# Mutating a nanobody against a Pediococcus cold-shock protein

The target is a cold-shock DNA-binding domain protein from Pediococcus.

Target sequence: MGNLETGTVTSFDKTKGYGFIELDNGEKAFVHYSAVQSDDFKTLDENEVVQLMVAEGPKGLVAVKVFRKGEQD

Starting nanobody, numbered sequentially rather than by an antibody scheme: QVQLQESGGGSVQPGGSLTLSCAASGYIDDIIAMGWFRQAPGKENEGVAAIFLVNGVTTYADSVKGRFTISRDNAKDTVYLRMNSLKPEDTAIYYCASLDIDLELESERIYWGQGTQVTVSS

The predicted pose of the binder on its target:
């Protein structure tokens, strides 16, 4: 399994379906709702702490899998 | 700056097919997604389809699912919208769009093509 990082959602536009996450190491990543690993509802909330896998894109990090905490909403 | 050039629009009969192309040039290394929007007369701009370049994920408006397919040339800065089973309701100006982002500012910029007309009528 790849390395999981921890980060905080700094913004997420629910209408457009994308936003940004700041990793604990200070780096920022772009996130699209499709990266959210959920059975139902693919969304994120501002200030939510998540675990994620990232990939290096041309503009920097992009979240490729995002795991929300099960008990947090 | 990113330039987007659309092609492939035209007139077809109901049930027909068209494939739109959008070629990106210029400052293209910063693009994270490309897609298609459309605007019919008297209606708001509507997202049609998008593809995210890092993971290949595609999204579609409900009104076009099963009929339209967005794809990307692996080696090119070109996306395609294959439109099958066209209906009069699909008549619109179709715009290619690209999404560029700035991670430090947490901001986005959208570049738009000039639009290409698709007309579906008997």
């Amino acid at each position: 399994m790849g390395n999981l990082e921890t980060g905080t959602v700094t913004s997420f536009d629910k209408t457009k379906g994308y936003g940004f996450i700041e990793l604990d190491n200070g780096e920022k990543a772009f996130v699209h709702y499709s990266a959210v690993q959920s059975d139902d509802f693919k969304t994120l909330d501002e200030n939510e702490v998540v675990q994620l896998m990232v990939a290096e894109g041309p503009k920097g990090l992009v979240a490729v899998k995002v795991f929300r905490k099960g008990e947090q909403d | 700056q990113v330039q987007l050039q659309e092609s492939g629009g035209g007139s077809v009969q109901p049930g027909g097919s068209l494939t739109l192309s959008c070629a990106a040039s210029g400052y293209i290394d910063d693009i994270i997604a490309m897609g298609w929007f459309r605007q019919a007369p008297g209606k708001e701009n509507e997202g049609v389809a998008a593809i995210f370049l890092v993971n290949g994920v595609t999204t579609y408006a409900d009104s076009v699912k099963g009929r339209f397919t967005i794809s990307r040339d692996n080696a090119k800065d070109t996306v395609y919208l294959r439109m099958n089973s066209l209906k009069p309701e699909d008549t619109a100006i179709y715009y290619c769009a690209s999404l560029d982002i700035d991670l430090e500012l947490e901001s986005e910029r959208i570049y738009w093509g000039q639009g290409t007309q698709v007309t579906v009528s008997s």

All structures and binding effects here are computed rather than measured, so they may be mistaken.

## I to F at position 32, I to W at 101, E to D at 108

Is this variant an improvement over the starting nanobody? No, it's a predicted step backward. It adds aromatic bulk to the CDR1 and CDR3 binding loops and shortens an acidic side chain in CDR3. Neither design can be placed reliably on the target, so contacts can't explain the loss. The start remains the parent sequence, which changes only when a variant beats it.

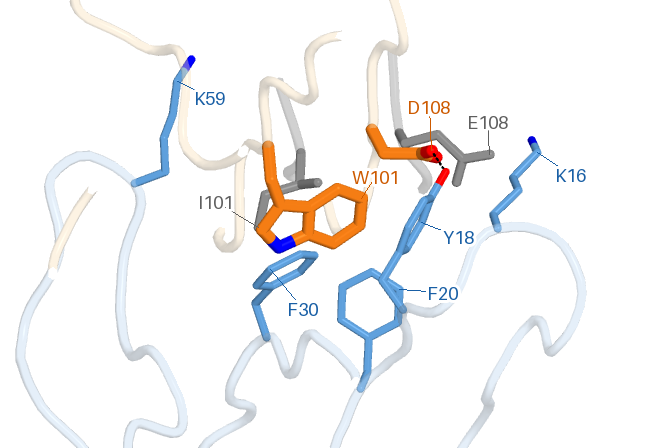
I to W at 101 and E to D at 108 with target K16, Y18, F20 and F30; old side chains are gray, new ones orange and target residues blue. Throughout, dashed lines are the polar contacts of just the one model drawn; some don't hold up in repeat predictions, and the text doesn't count them.

## F to W at position 52

Is binding preserved with tryptophan here? Yes, it's predicted to be essentially preserved. The larger CDR2 ring leaves the nanobody's placement uncertain, and the mutation is not kept.

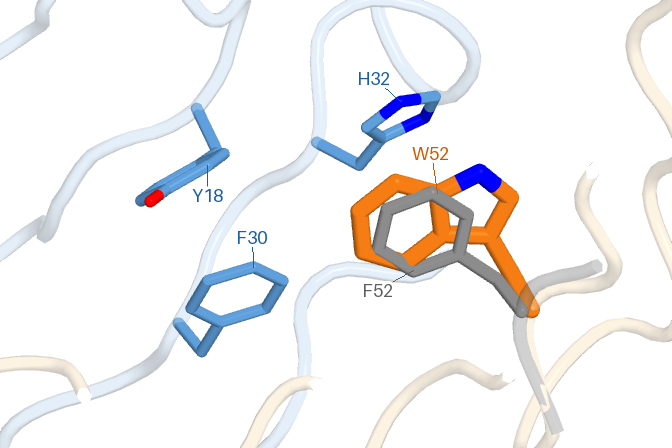
F to W at 52, with target Y18, F30 and H32.

## T to M at position 59

Would methionine tighten or loosen the grip on the target? Neither, the prediction suggests. This CDR2 side chain becomes longer and greasier, but no clear binding mode emerges.

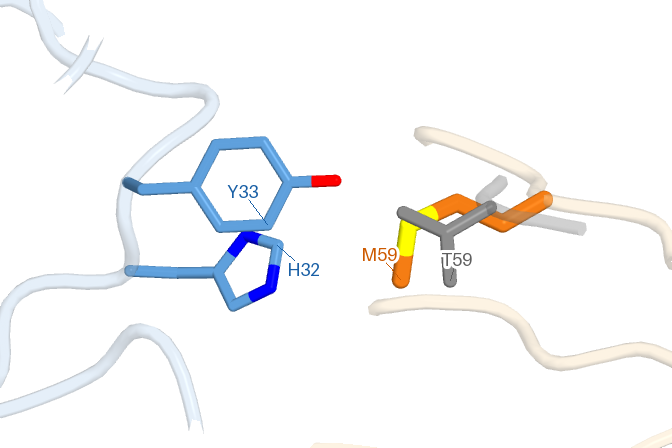
T to M at 59, with target H32 and Y33.

## E to M at position 106

What happens to binding if we go with methionine here? Nothing really; it's modelled as roughly unchanged. CDR3 loses a negative charge, and the complex stays unresolved.

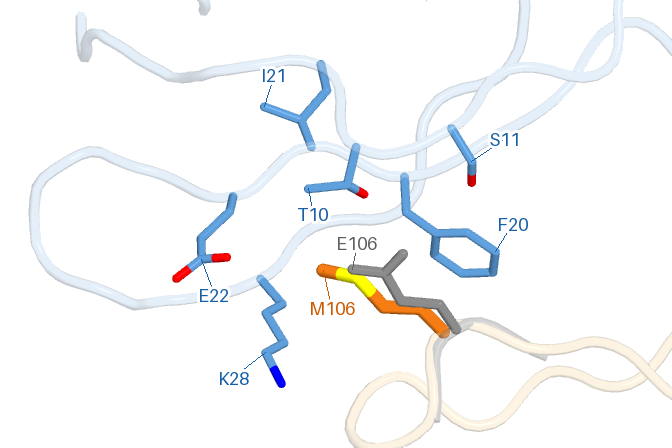
E to M at 106, with target T10, S11, F20 and K28.

## E to F at position 108

Does phenylalanine improve on the parent sequence? No, predicted binding falls. An aromatic ring replaces a CDR3 charge, but without a dependable structure the cause is unclear.

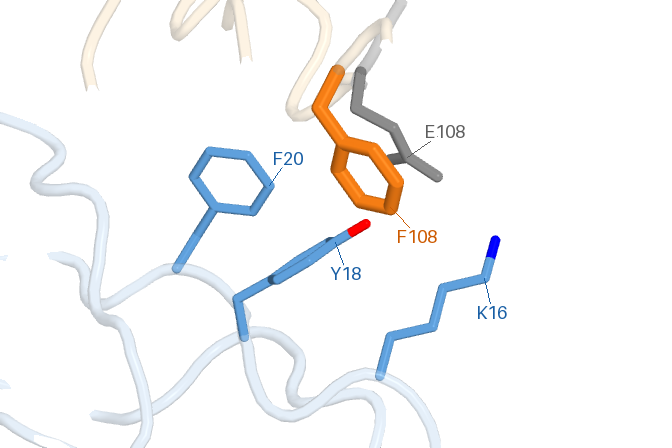
E to F at 108, with target K16, Y18 and F20.

## I to V at position 32, V to E at 57, E to T at 106

Is binding preserved in this variant? No, it's predicted to be reduced. Each binding loop changes, and there are no trustworthy contacts to single out a culprit.

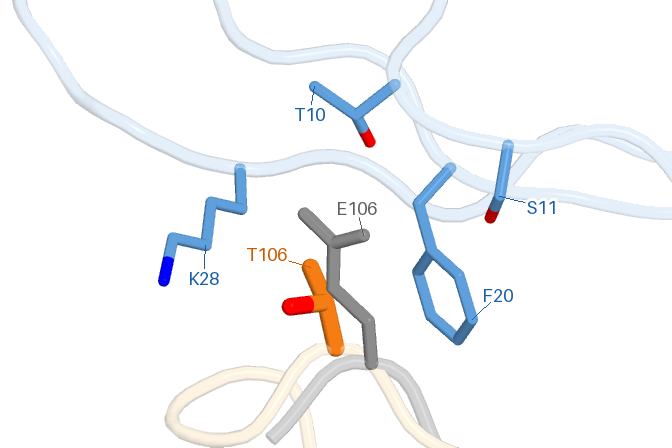
E to T at 106, with target T10, S11, F20 and K28.

## L to G at position 99

Would glycine tighten or loosen the grip? Loosen it, by the prediction. Glycine removes a hydrophobic side chain and may make CDR3 floppier, though there is still no reliable complex to check that against.

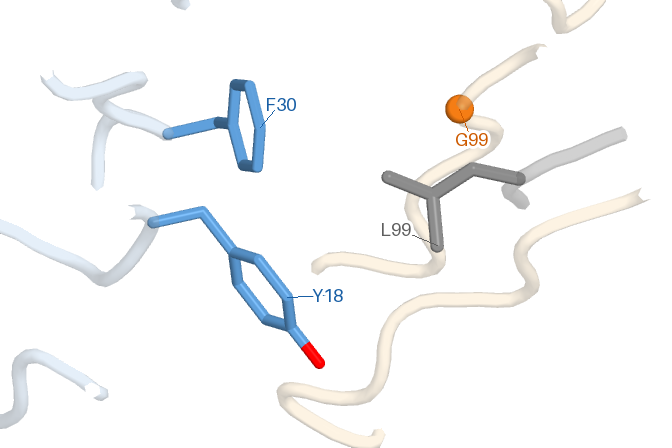
L to G at 99, with target Y18 and F30.

## I to Y at position 32, F to W at 52, N to I at 55

What happens if we make these mutations together? Predicted binding improves greatly, and the nanobody now has a well-defined place on the target.

In CDR1, Y32 rests against target F30, P58 and V62 and hydrogen bonds to the backbone of K59. In CDR2, W52 lies against target Y18, F30 and H32, while I55 meets target A35 and V64. Exposed rings and nonpolar side chains like these generally welcome aromatic and hydrophobic partners.

Tryptophan alone made little difference, so the gain seems to need at least one of the other mutations. All three enter the parent sequence.

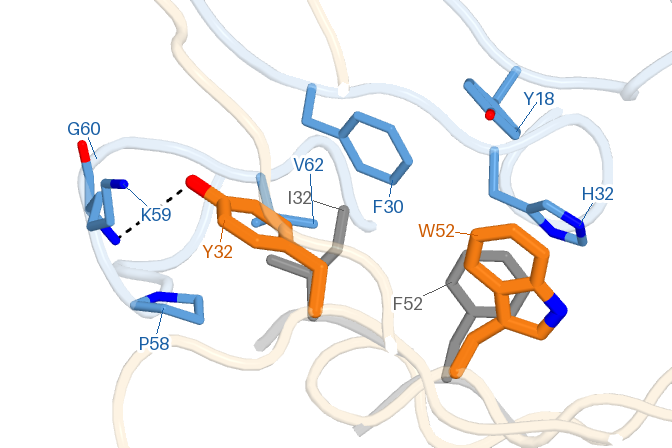
F to W at 52 and I to Y at 32, with target Y18, F30, H32, P58, K59 and V62.

## E to D at position 106

Is aspartate an improvement over the new parent sequence? No, it's a predicted setback. Binder E106 hydrogen bonds to target T10 and S11, touches F20 and forms a salt bridge with K28. D106 keeps all but the S11 bond, and binder E104 loses a backbone hydrogen bond to target K28. With charge unchanged, the shorter reach is a likely cause.

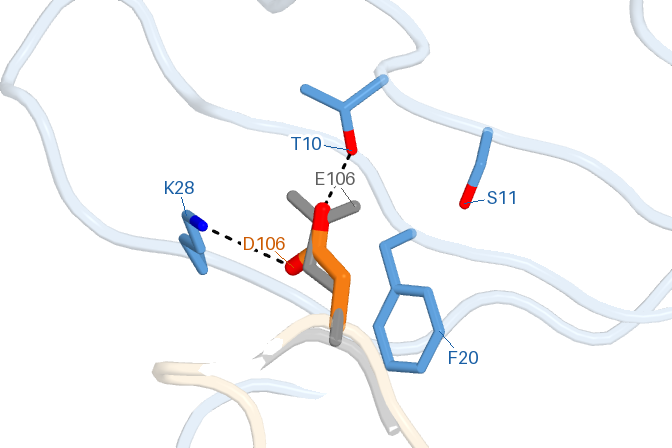
E to D at 106, with target T10, S11, F20 and K28.

## D to E at position 30, I to K at 101, S to I at 107

Does binding survive these mutations? No, it's predicted to drop sharply, and the placement becomes uncertain again. In the parent sequence, D30 touches target K59, I101 sits against target F20 and F30, and S107 only grazes F20. Putting a charged lysine into that nonpolar contact is a plausible problem, but this variant doesn't isolate it.

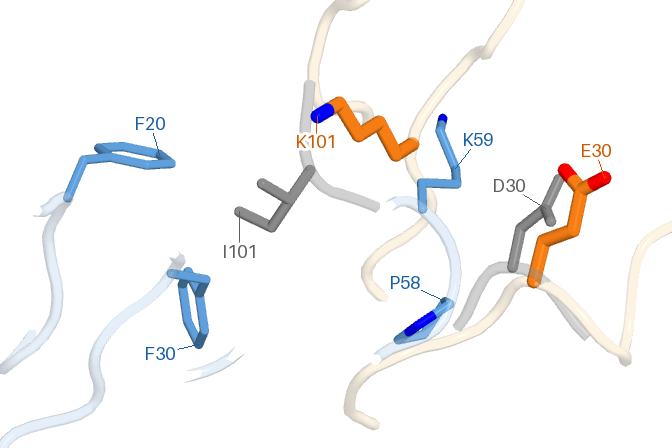
I to K at 101 and D to E at 30, laid onto the parent's pose, with target F20, F30, P58 and K59.

## L to Y at position 103

Would tyrosine tighten or loosen the grip? Tighten it, the prediction says. In CDR3, L103 contacts target F20, K28, A29, F30 and G60. Y103 keeps these, reaches K59 and L61, and hydrogen bonds to the backbone of G60 and L61, while its own backbone bonds to K28. Tyrosine probably suits the site because it combines a broad nonpolar face with a polar tip.

Nearby, binder Y32 gains a bond to the target's G60 backbone but leaves F30. Binder E106 settles against target K28, while binder E104 loses its backbone bond there. Y103 is carried forward.

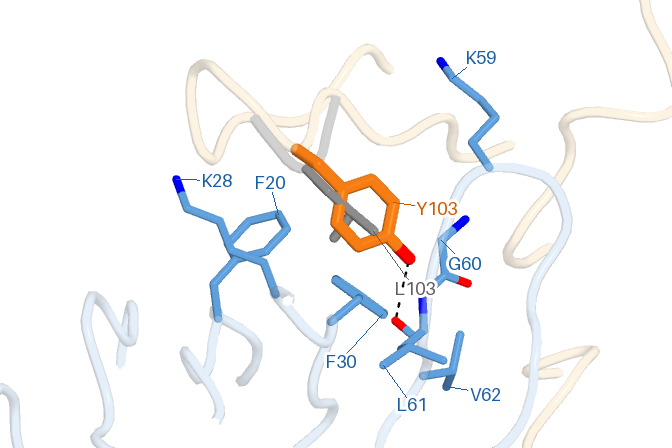
L to Y at 103, with target F20, K28, F30, K59, G60 and L61.

## D to E at position 30

What happens with this mutation alone? Nothing really; predicted binding is roughly unchanged. Either acid leans on target K59, and D30 stays. This suggests that the earlier sharp drop owed more to the mutations at 101 or 107.

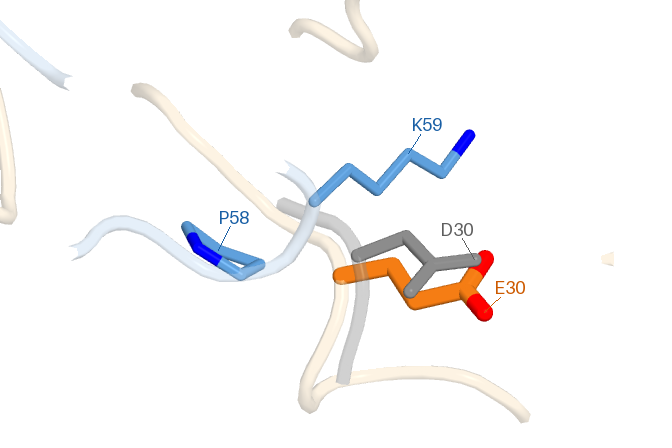
D to E at 30, with target P58 and K59.

## Y to F at position 32, D to E at 100, E to D at 108

Is this conservative trio an improvement? No, it's a step backward in predicted binding. F32 touches target F30 and K59 but gives up P58, V62 and tyrosine's hydrogen bonds. E100 loses the salt bridge that D100 makes with target K59, and binder I101 and Y103 lose hydrogen bonds to the same target loop.

Meanwhile, D108 keeps the salt bridge to target K16 and adds a hydrogen bond to Y18. The losses around K59 may outweigh any gain.

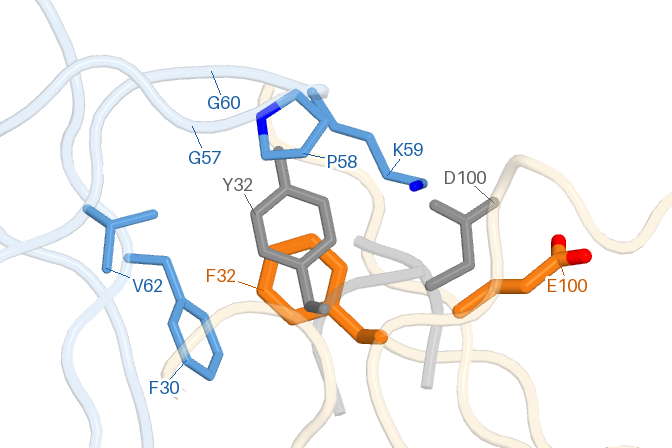
Y to F at 32 and D to E at 100, with target F30, P58, K59, G60 and V62.

## Y to S at position 32

Is binding preserved with serine? No, it's predicted to be greatly reduced. Y32 lies against target P58, K59 and V62 and bonds to the backbone of K59 and G60, whereas S32 makes no lasting contact. Binder Y103 also loses its bond to G60. A hydroxyl on so short a side chain apparently cannot reach.

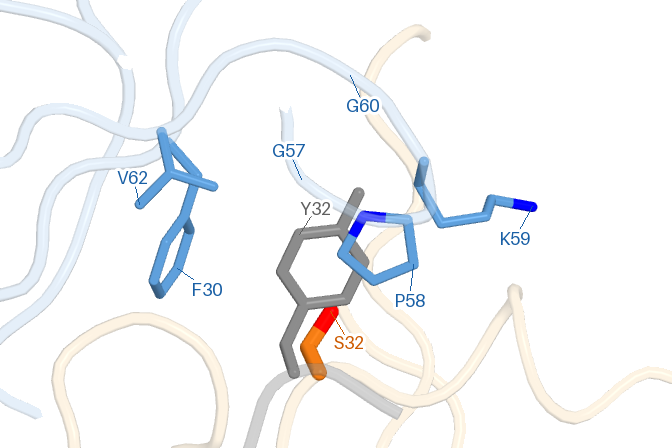
Y to S at 32, with target P58, K59, G60 and V62.

## Y to F at position 32

Would phenylalanine alone tighten or loosen the grip? Loosen it considerably, by the prediction. The ring still touches target P58 and K59, but the V62 contact and the hydrogen bonds to the backbone vanish. Together with the serine result, this suggests that position 32 needs both ring and hydroxyl. The trio containing F32 suffered less, so its other mutations may have compensated.

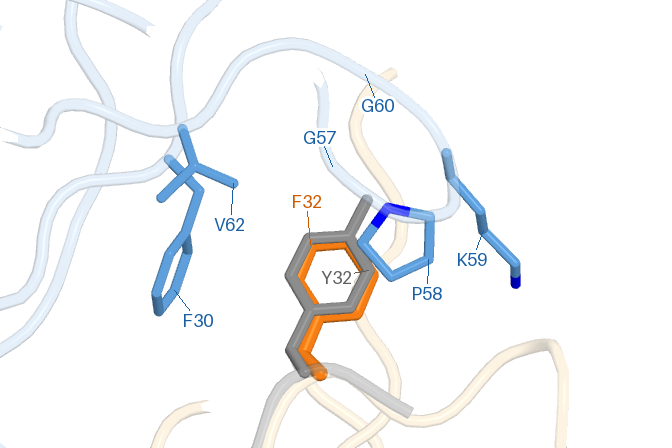
Y to F at 32, with target P58, K59, G60 and V62.

## D to S at position 100, Y to S at 103, I to Y at 110

What happens if we go with this set? Predicted binding gets weaker. S100 loses the salt bridge to target K59. S103 hydrogen bonds to the backbone of target F30, K59 and L61, but gives up much of tyrosine's packing, including against F20 and F30. Y110 hydrogen bonds to target Y18, which I110 only brushes. The new polar contacts seem not to repay the losses, though no single mutation can be blamed.

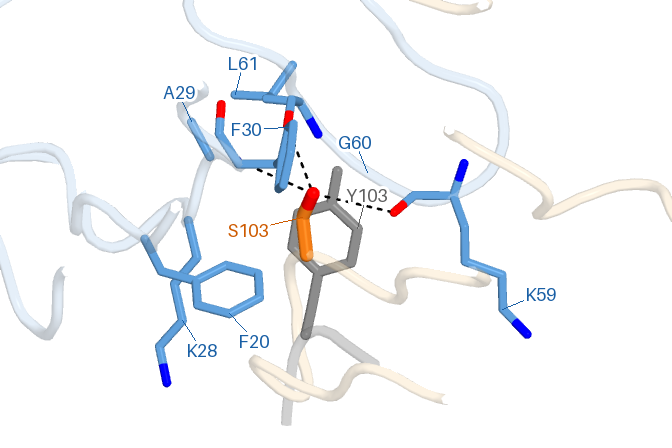
Y to S at 103, with target F20, A29, F30, K59, G60 and L61.

## E to D at position 108

Is this mutation alone an improvement over the parent sequence? Yes, a predicted improvement. Both acids pair with target K16 and touch Y18, but the shorter aspartate also hydrogen bonds to Y18, which may explain the gain. Binder Y32 regains contact with target F30 too.

D108 joins the parent sequence. It appeared earlier in two losing combinations, a reminder that grouped mutations can hide a useful one.

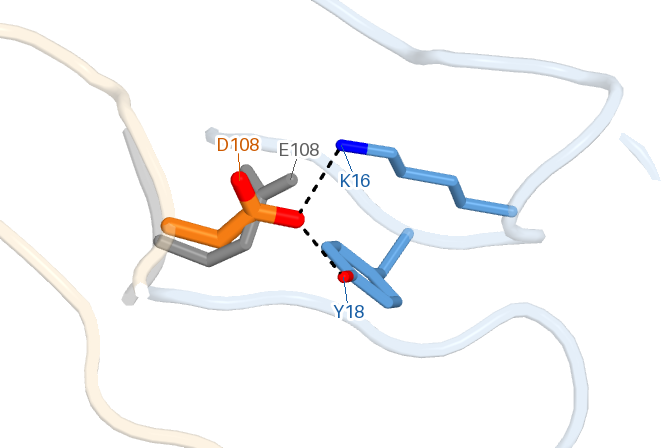
E to D at 108, with target K16 and Y18.

## D to S at position 108

Is binding preserved with serine here? Yes, essentially preserved in the prediction. S108 loses the salt bridge to target K16 but still touches and hydrogen bonds to Y18. A short side chain bonding to Y18 therefore seems more important than charge. D108 stays.

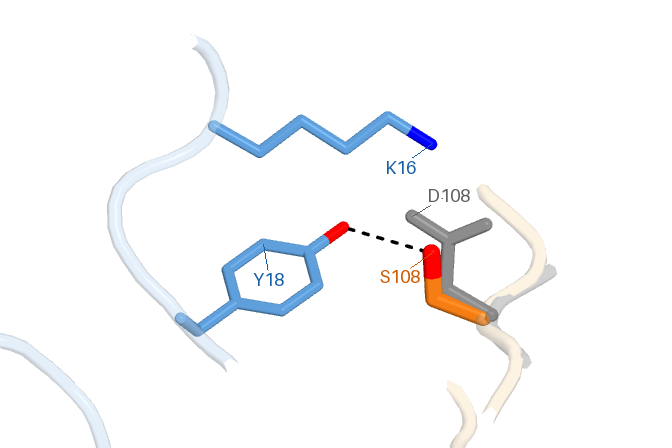
D to S at 108, with target K16 and Y18.

## I to V at position 31, I to Y at 55, Y to K at 103

Would these mutations tighten or loosen the grip? They are predicted to loosen it severely, leaving no reliable placement. In the parent sequence, I31 skims target P58, I55 touches target V64, and Y103 spans from target F20 and F30 to the K59 loop. Losing that tyrosine is a likely cause, but extra bulk at 55 could also contribute.

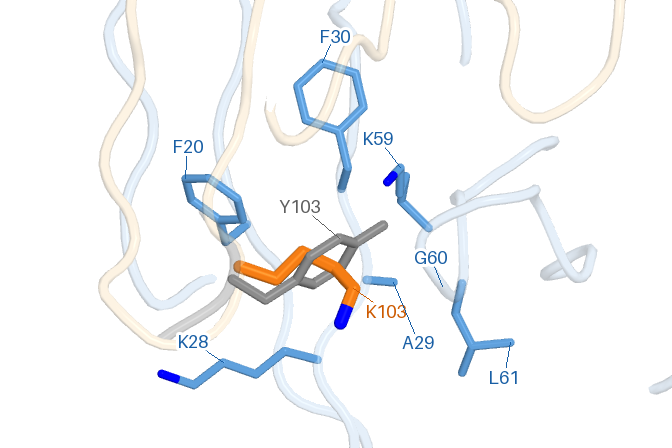
Y to K at 103, with target F20, K28, F30, K59, G60 and L61.

## What this target wants from a binder

The best design carries I to Y at position 32, F to W at 52, N to I at 55, L to Y at 103 and E to D at 108. It is predicted to bind far better than the start, with a confidently modelled interface.

Final sequence: QVQLQESGGGSVQPGGSLTLSCAASGYIDDIYAMGWFRQAPGKENEGVAAIWLVIGVTTYADSVKGRFTISRDNAKDTVYLRMNSLKPEDTAIYYCASLDIDYELESDRIYWGQGTQVTVSS

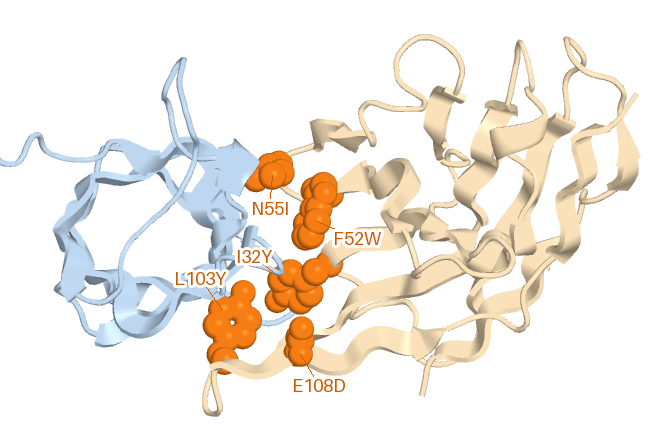
The final complex, with the target pale blue, the binder pale orange and side chains that differ from the start as orange spheres.

The predictions favor covering the target's aromatic patch of Y18, F20 and F30 while hydrogen bonding to its backbone from K59 to L61. Tyrosines at binder positions 32 and 103 do both. W52, I55 and I101 add nonpolar contact, and D100 pairs with target K59, though their individual contributions to this interface are not isolated.

Among the polar contacts, length appears to matter. Position 106 favors glutamate, which reaches target S11, over aspartate. Position 108 favors a short partner for target Y18, either aspartate or serine.

The predictions argue against removing the ring or hydroxyl at 32 and against shortening 106. Less certainly, since these came in combinations, they also disfavor lysine at 101, lysine or serine at 103, and replacing D100.